# Minibinder design against Sporosarcina protoporphyrinogen oxidase

Target sequence: MSTVTIKTIEVCVKETEETVRFADEHFLQEPISYLKSNIAEFLFVESPDFDEIKVDSLALEVDDIFKTYMALFGLQGKKKEAETIRTFIEEKLQHNLNGFSISFSDNEGFWELNVPFDSLKGFDETMSIQDALQLLYEALVGLHEVRANN

Starting binder sequence: SFFLGPKEEYRRNRRLFTDYKETVKYIQEKYGVTLEDVANEPGYFSFDEIIDLLVKQVKERGFELSEKALELIERFYKSLNQ

Folding the sequences together gives this model.
Amino acid sequence: MSTVTIKTIEVCVKETEETVRFADEHFLQEPISYLKSNIAEFLFVESPDFDEIKVDSLALEVDDIFKTYMALFGLQGKKKEAETIRTFIEEKLQHNLNGFSISFSDNEGFWELNVPFDSLKGFDETMSIQDALQLLYEALVGLHEVRANN
Amino acid sequence: SFFLGPKEEYRRNRRLFTDYKETVKYIQEKYGVTLEDVANEPGYFSFDEIIDLLVKQVKERGFELSEKALELIERFYKSLNQ
């Protein structure tokens, strides 16, 4: 699997969605637990590689109630793909108490996902932000591949 | 790329996630049920499945859902099915 190309990471405030800074290369080496230490923030991630797998942008955060590492994003696809998408996510996520959601926007014609990426095999909150993004990207590539076979 | 514009997808997804969290928090605090109480169920669960399992626990313990619980659940499903 190729290394995901990260174009930009914005560090943003959850309440206002305002960008406090654009991350530099050194930020990618910070542990993903940065998000747990900074509950009021989310990361807004853009990559040219997301277009190939029909993913919008990735927003990453840790929620204040369950302390779950959540990925929030859009996925271009058809409403009839519901079973394929749900089955893949259920198989990819290891059993735990964290929930997920997939929801098709009838008005917009695409999927909206909330995925607990701390439930992916290989996740460790001491891993770098770069490695966590790579882990999540590889899962989304896998989703793209199963969708292509249907 | 941006399907709706910068951060619009985050805003929509966060609303659904917030409705889920508020509903679960209220049910757990009001009735004393926990996610651990439903952890023995096999499989992995979506937000709506977790809420349904918690509601099942509330009813099995002999409680009826309060008006607030019903309101929160309705709001969550409205967000899920928008």
């Amino acid at each position: 699997m190729s290394t995901v190309t990260i174009k930009t990471i914005e560090v943003c405030v959850k309440e206002t969605e305002e960008t406090v800074r654009f991350a530099d290369e050194h930020f990618l080496q910070e542990p993903i637990s940065y998000l747990k230490s900074n509950i009021a923030e989310f990361l807004f991630v853009e990559s040219p590689d997301f277009d190939e797998i029909k993913v919008d942008s990735l927003a990453l955060e840790v929620d204040d109630i369950f302390k779950t590492y959540m990925a929030l994003f859009g996925l271009q696809g058809k409403k009839k793909e519901a079973e394929t998408i749900r089955t893949f996510i259920e198989e990819k996520l290891q059993h735990n108490l964290n929930g997920f959601s997939i929801s098709f926007s009838d008005n917009e014609g695409f999927w909206e996902l909330n995925v607990p990426f701390d439930s992916l095999k290989g996740f460790d909150e001491t891993m770098s932000i770069q490695d966590a993004l790579q882990l999540l990207y590889e899962a989304l590539v896998g989703l793209h591949e199963v969708r292509a076979n249907n | 790329s941006f399907f709706l514009g910068p951060k619009e997808e985050y805003r929509r997804n966060r609303r659904l996630f917030t409705d889920y969290k508020e509903t679960v928090k209220y049910i757990q605090e009001k009735y004393g049920v926990t996610l651990e109480d439903v952890a023995n169920e096999p499989g992995y669960f979506s937000f709506d499945e977790i809420i349904d399992l918690l509601v099942k626990q509330v009813k099995e313990r002999g409680f009826e859902l309060s008006e607030k619980a019903l309101e929160l659940i309705e709001r969550f499903y409205k967000s899920l099915n928008q």

All structures and binding outcomes here are computed predictions, not measurements.

## The first helix and the loop before it

What happens when the starting binder takes F17->L and K21->S in its first helix?

Result: The candidate is predicted to bind more tightly and becomes the running best. L17 keeps the phenylalanine's contact with target M70 but leaves target D63. S21 trades the lysine's salt bridge to target D64 for a hydrogen bond to D63, still touching target I65 and F66. A small polar partner may suit D63, though neither substitution is tested alone.

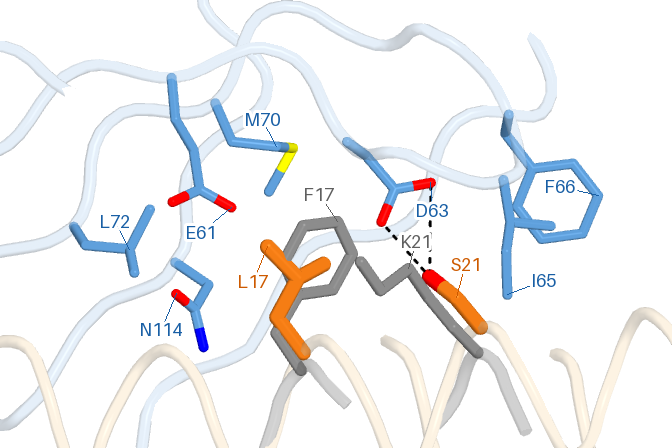
Binder F17->L and K21->S, with old side chains gray, new ones orange, and target residues including D63, I65, F66 and M70 blue. Throughout, dashed lines are the polar contacts of just the one model drawn; only those that persist from model to model count as bonds in the text.

How does E9->P, early in the same helix, fare?

Result: Predicted binding is about the same, so E9 stays. Proline removes a negative charge near target E112 but also loses contact with target F73, G74 and E112, keeping only F110. Reduced repulsion and poorer packing may cancel.

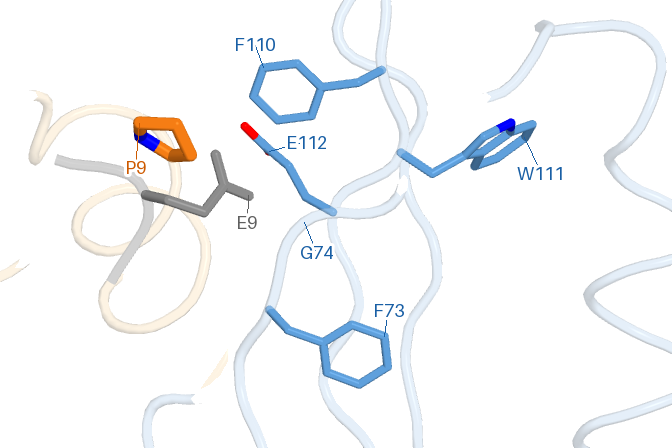
Binder E9->P beside target F73, G74, F110 and E112.

What does P6->R do in the binder's opening loop?

Result: The calculation is essentially indifferent, and the running best stands. Proline only grazes target F44, whereas arginine rests against it and forms salt bridges with target E10 and E46. Binder K7 loses contact with target F42. The contacts do not explain why the added charge pairing brings no gain.

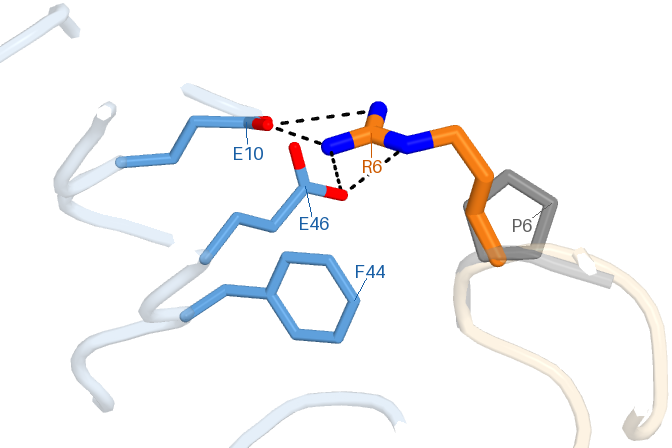
Binder P6->R with target E10, F44 and E46.

## The middle loop, the first helix and the C-terminus

What follows from F45->S, in the loop before the binder's second helix?

Result: This substitution is favored by the calculation and joins the running best. A backbone hydrogen bond to target F100 gives way to a hydrogen bond with E90, on a target helix. Binder Y44 also engages target L97, and binder R12 gains a salt bridge to target E108. Serine's hydroxyl suits a carboxylate, but the benefit may also come from the loop settling differently without the bulky ring.

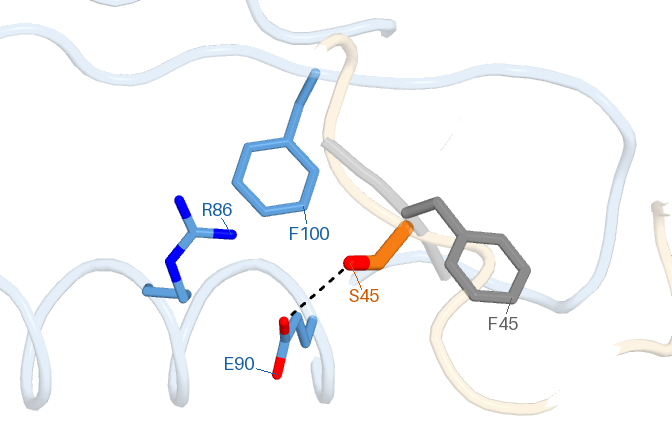
Binder F45->S near target R86, E90 and F100.

Does L35->F, at another loop position, make a difference?

Result: Little changes in predicted binding, and L35 is retained. Leucine touches target L97, while phenylalanine touches target F66 instead, apparently an even exchange of hydrophobic partners.

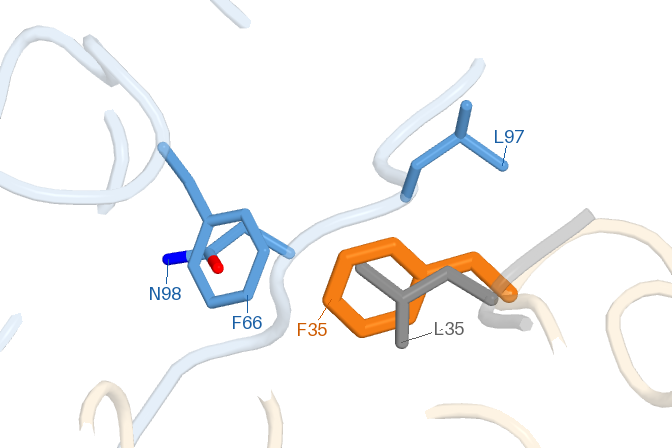
Binder L35->F with target F66, L97 and N98.

How do Y10->D in the first helix and S46->Y in the middle loop act together?

Result: The pair is computed to be unfavorable and is dropped. Y10 lies against target E17, F42, A59 and L72 and hydrogen bonds to target E61, while aspartate reaches only A59. Y46 keeps contact with target F100 and leans on target R86 and I102, but loses serine's hydrogen bond to R86. Replacing a well-seated ring with a negative charge near acidic residues is a plausible cause, though it is not isolated.

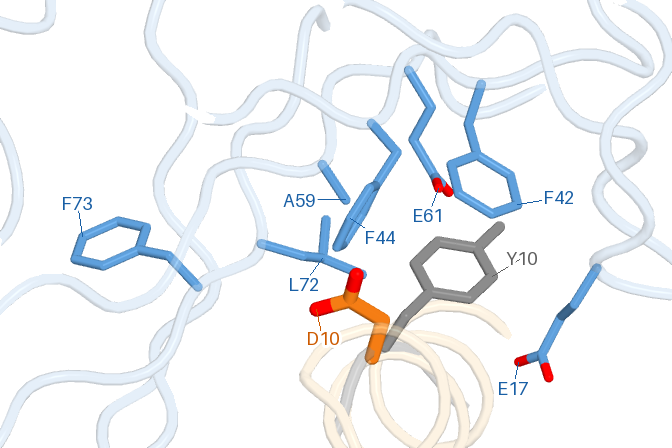
Binder Y10->D facing target E17, F42, A59, E61 and L72.

What is the effect of Q82->K at the binder's C-terminus?

Result: It is computed to be about neutral and is not kept. A hydrogen bond to target E112 becomes a salt bridge with the same residue. Chain ends are often mobile, which may limit the value of either interaction.

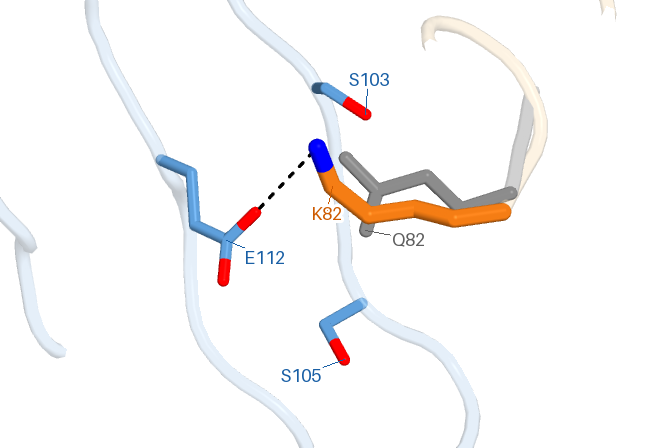
Binder Q82->K near target S103, S105 and E112.

## The target's strands and bordering loops

What happens with E9->W and N13->L, a turn apart in the first helix?

Result: The candidate is predicted to bind about as tightly as the running best, which stays. Tryptophan spreads over target residues including F44, A59, L72 and F73, and hydrogen bonds to target D56, where glutamate presented a like charge. L13 touches more of the target but gives up asparagine's hydrogen bond to the target F73 backbone. Binder K7 also loses its links to target E10 and T19, so polar losses may offset the added packing.

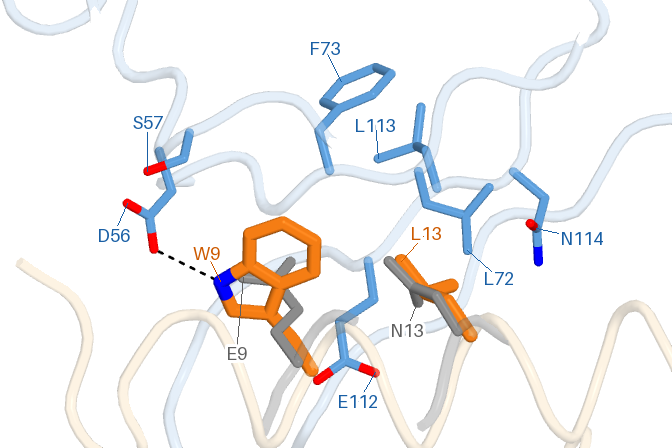
Binder E9->W and N13->L among target D56, L72, F73, E112 and N114.

How does the binder respond to the loop substitutions L35->V and Y44->F?

Result: The calculation shows no real preference, and neither is carried forward. The shorter valine scarcely reaches target L97. Phenylalanine still rests on L97 but lacks tyrosine's hydrogen bond to its backbone. These details seem to matter little here.

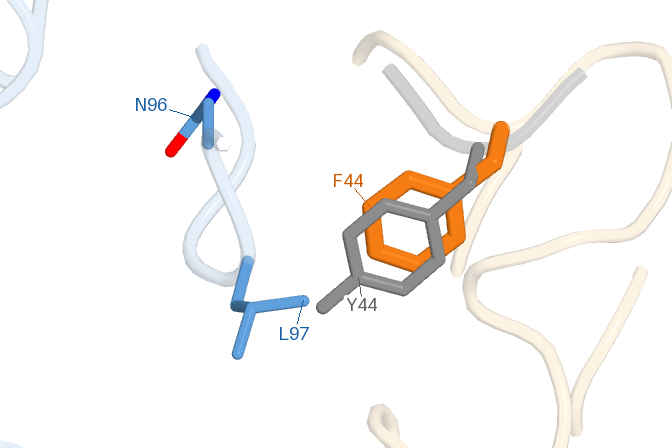
Binder Y44->F beside target N96 and L97.

What comes of R14->Y and S21->W, both in the first helix?

Result: This candidate is predicted to bind more weakly and is set aside. Y14 still touches target K14 and adds target E61, but loses arginine's salt bridge to target E15. W21 reaches target M70 while giving up serine's hydrogen bond to target D63 and its contact with target I65. Either lost polar interaction could contribute.

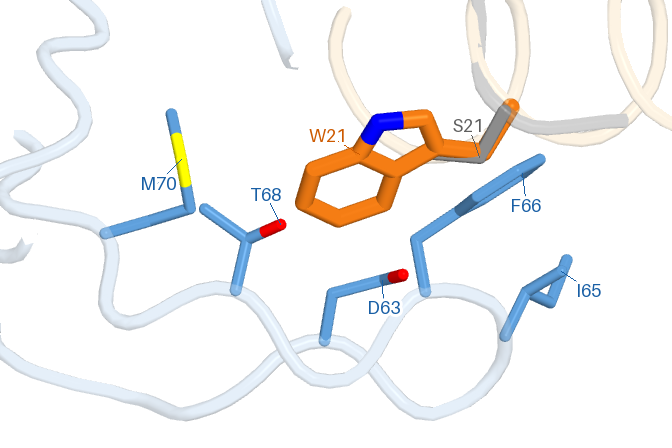
Binder S21->W with target D63, I65, F66 and M70.

Where do K7->Q and A39->I, both in loops, leave the binder?

Result: The calculation disfavors the pair, so the running best is unchanged. K7 forms a salt bridge with target E10, hydrogen bonds to target T19 and the E17 backbone, and lies against target F44. Glutamine merely touches E17. I39 makes fuller contact with target L97 than alanine does, but binder Y44 leaves L97 and binder S45 loses its hydrogen bond to target E90. The cost could arise in either loop.

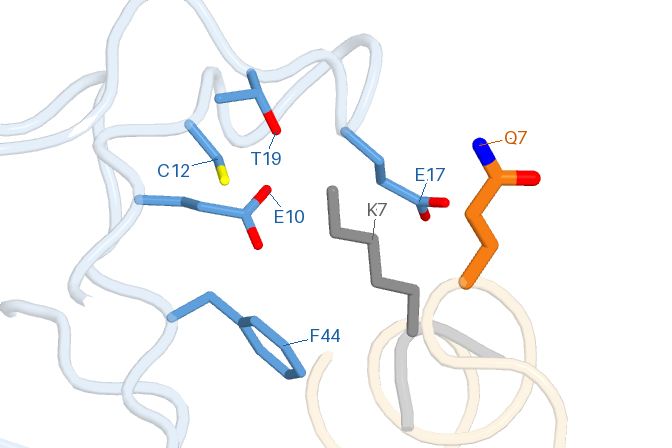
Binder K7->Q near target E10, E17, T19 and F44.

What does K7->F do on its own?

Result: Predicted binding holds roughly level, and K7 remains. Phenylalanine loses the lysine's salt bridge and hydrogen bonds but settles against target C12, E17, F42 and F44. Broader packing apparently compensates, suggesting that a positive charge is not essential here.

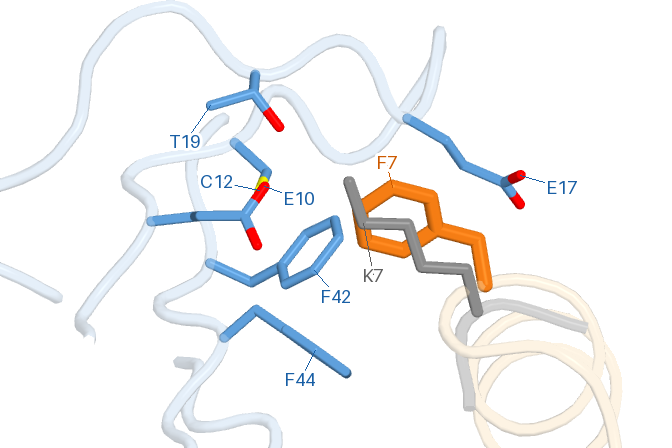
Binder K7->F with target E10, C12, E17, F42 and F44.

## The surfaces around target F110 and F100

How does the binder fare with F2->Y in the opening loop, E9->V in the first helix and S46->T in the middle loop?

Result: The combination is computed to be favorable, and all three enter the running best. F2 has no stable target contact, whereas tyrosine lies against target F44 and E46 and hydrogen bonds to E46. Valine gives up glutamate's hydrogen bond to the target G74 backbone, but removes a negative charge near target D56 and sits against target F73 and F110. T46 keeps contact with target F100 without serine's hydrogen bond to target R86. The tyrosine anchor and reduced repulsion may both help, but their shares cannot be separated.

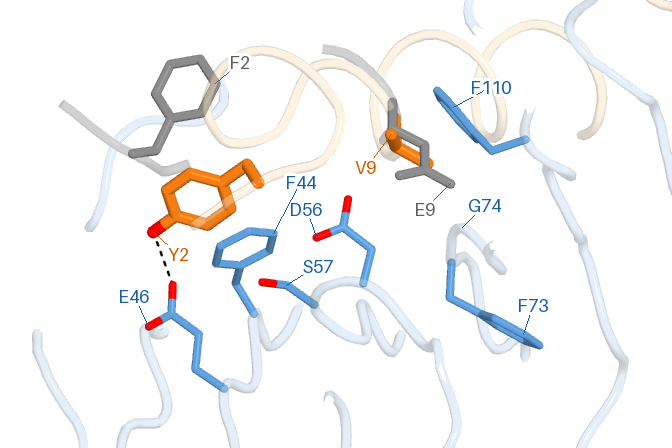
Binder F2->Y and E9->V with target F44, E46, D56, F73 and F110.

What happens when Y10->R is combined with S45->A and, in the second helix, F47->W?

Result: The set is neither favored nor disfavored by the calculation and is not adopted. R10 loses tyrosine's contact with target L72 but forms salt bridges with target E17 and E61. A45 exchanges the hydrogen bond to target E90 for a backbone bond to target F100. W47 keeps phenylalanine's contacts, adding target M70 and a hydrogen bond to the target N98 backbone. Binder K7 loses its hydrogen bonds to target E17 and T19, so gains and losses may balance.

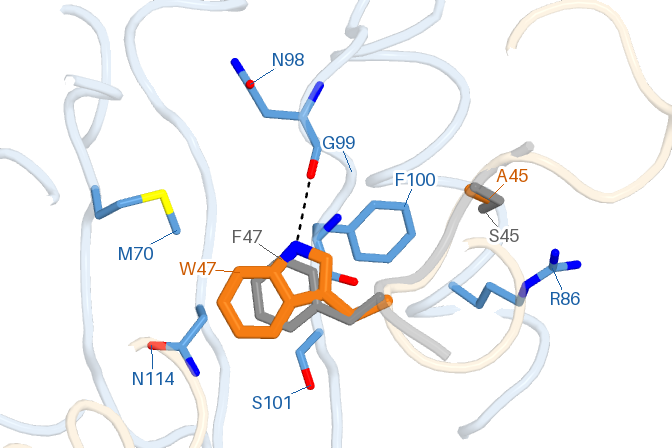
Binder S45->A and F47->W near target M70, N98, F100 and N114.

What is the effect of F3->K in the opening loop, together with T46->L and F47->V?

Result: The candidate is predicted to bind far more weakly and is discarded. F3 nestles among target D56, G74, L75, Q76 and F110, with its backbone hydrogen bonded to D56, while lysine finds no lasting contact. V47 preserves the backbone bond to target F100 but no longer packs against F100 or N114. L46 adds contact with target R86. Losing aromatic packing at separate sites probably matters most, although no substitution is isolated.

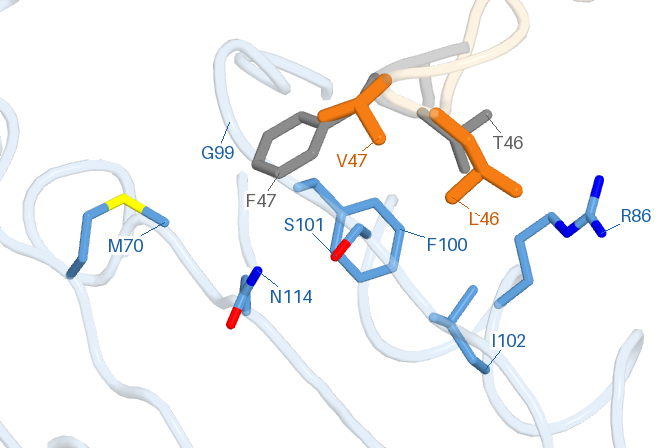
Binder T46->L and F47->V with target R86, F100, S101 and N114.

How do K7->N in the opening loop and R11->N and N13->H in the first helix affect the binder?

Result: The calculation strongly disfavors them, and none is kept. N7 only touches target E17, losing lysine's polar bonds and its contacts with target F42 and F44. N11 loses arginine's salt bridge to E17. H13 retains the backbone bond to target N114 but not asparagine's hydrogen bonds to the target F73 and L113 backbones. Binder F3 also slips away from target G74, L75 and Q76, suggesting a wider loosening.

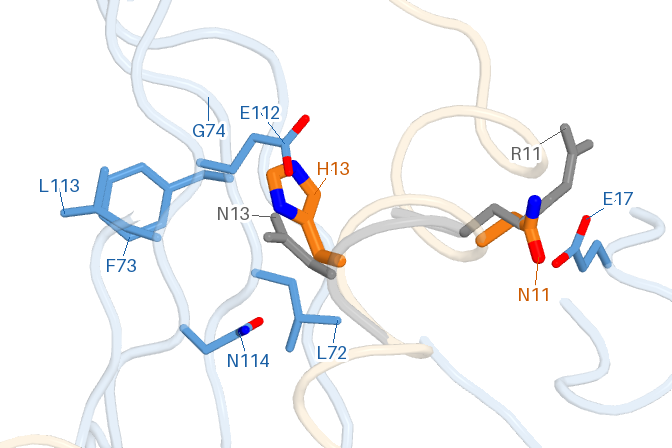
Binder R11->N and N13->H with target E17, F73, L113 and N114.

## The whole interface

The overall best design carries F2->Y, E9->V, F17->L, K21->S, F45->S and S46->T. It is predicted to bind far more tightly than the start, with a confidently modelled interface.

Its sequence: SYFLGPKEVYRRNRRLLTDYSETVKYIQEKYGVTLEDVANEPGYSTFDEIIDLLVKQVKERGFELSEKALELIERFYKSLNQ

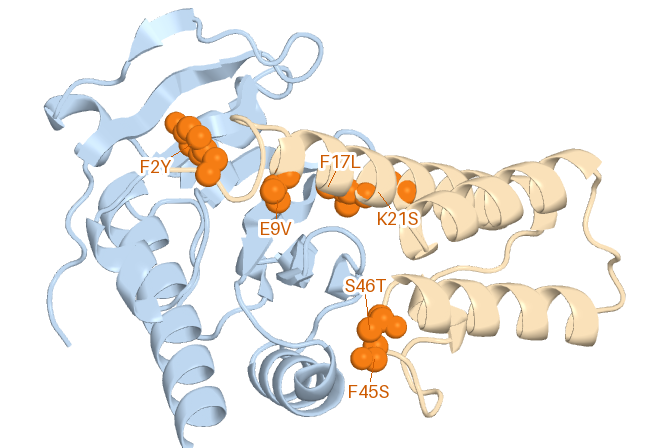
The final complex, with the target pale blue, the binder pale orange, and side chains that differ from the start as orange spheres.

The predictions favor aromatic anchors: binder F3 by target G74 to Q76 and F110, binder Y10 over target F42 and L72, and binder F47 along target G99 to S101. Arginine at 10 and tryptophan at 47 are tolerated in combination. Binder position 7 appears to need either lysine's polar network or phenylalanine's broad packing, while modest hydrophobic side chains suit positions 9 and 17.

The preferred polar pairings are binder Y2 with target E46, binder R11 with target E17, binder N13 with the target backbone, binder S21 with target D63, and binder S45 with target E90. Of these binder residues, only S45 is tested alone.

The calculations advise against combinations that strip the rings from binder positions 3 and 47, put aspartate at 10, place aromatics at 14 and 21, or replace K7 with a neutral amide. They favor preserving the anchors and giving the target's acidic residues complementary partners, since extra contacts alone often leave predicted binding unchanged.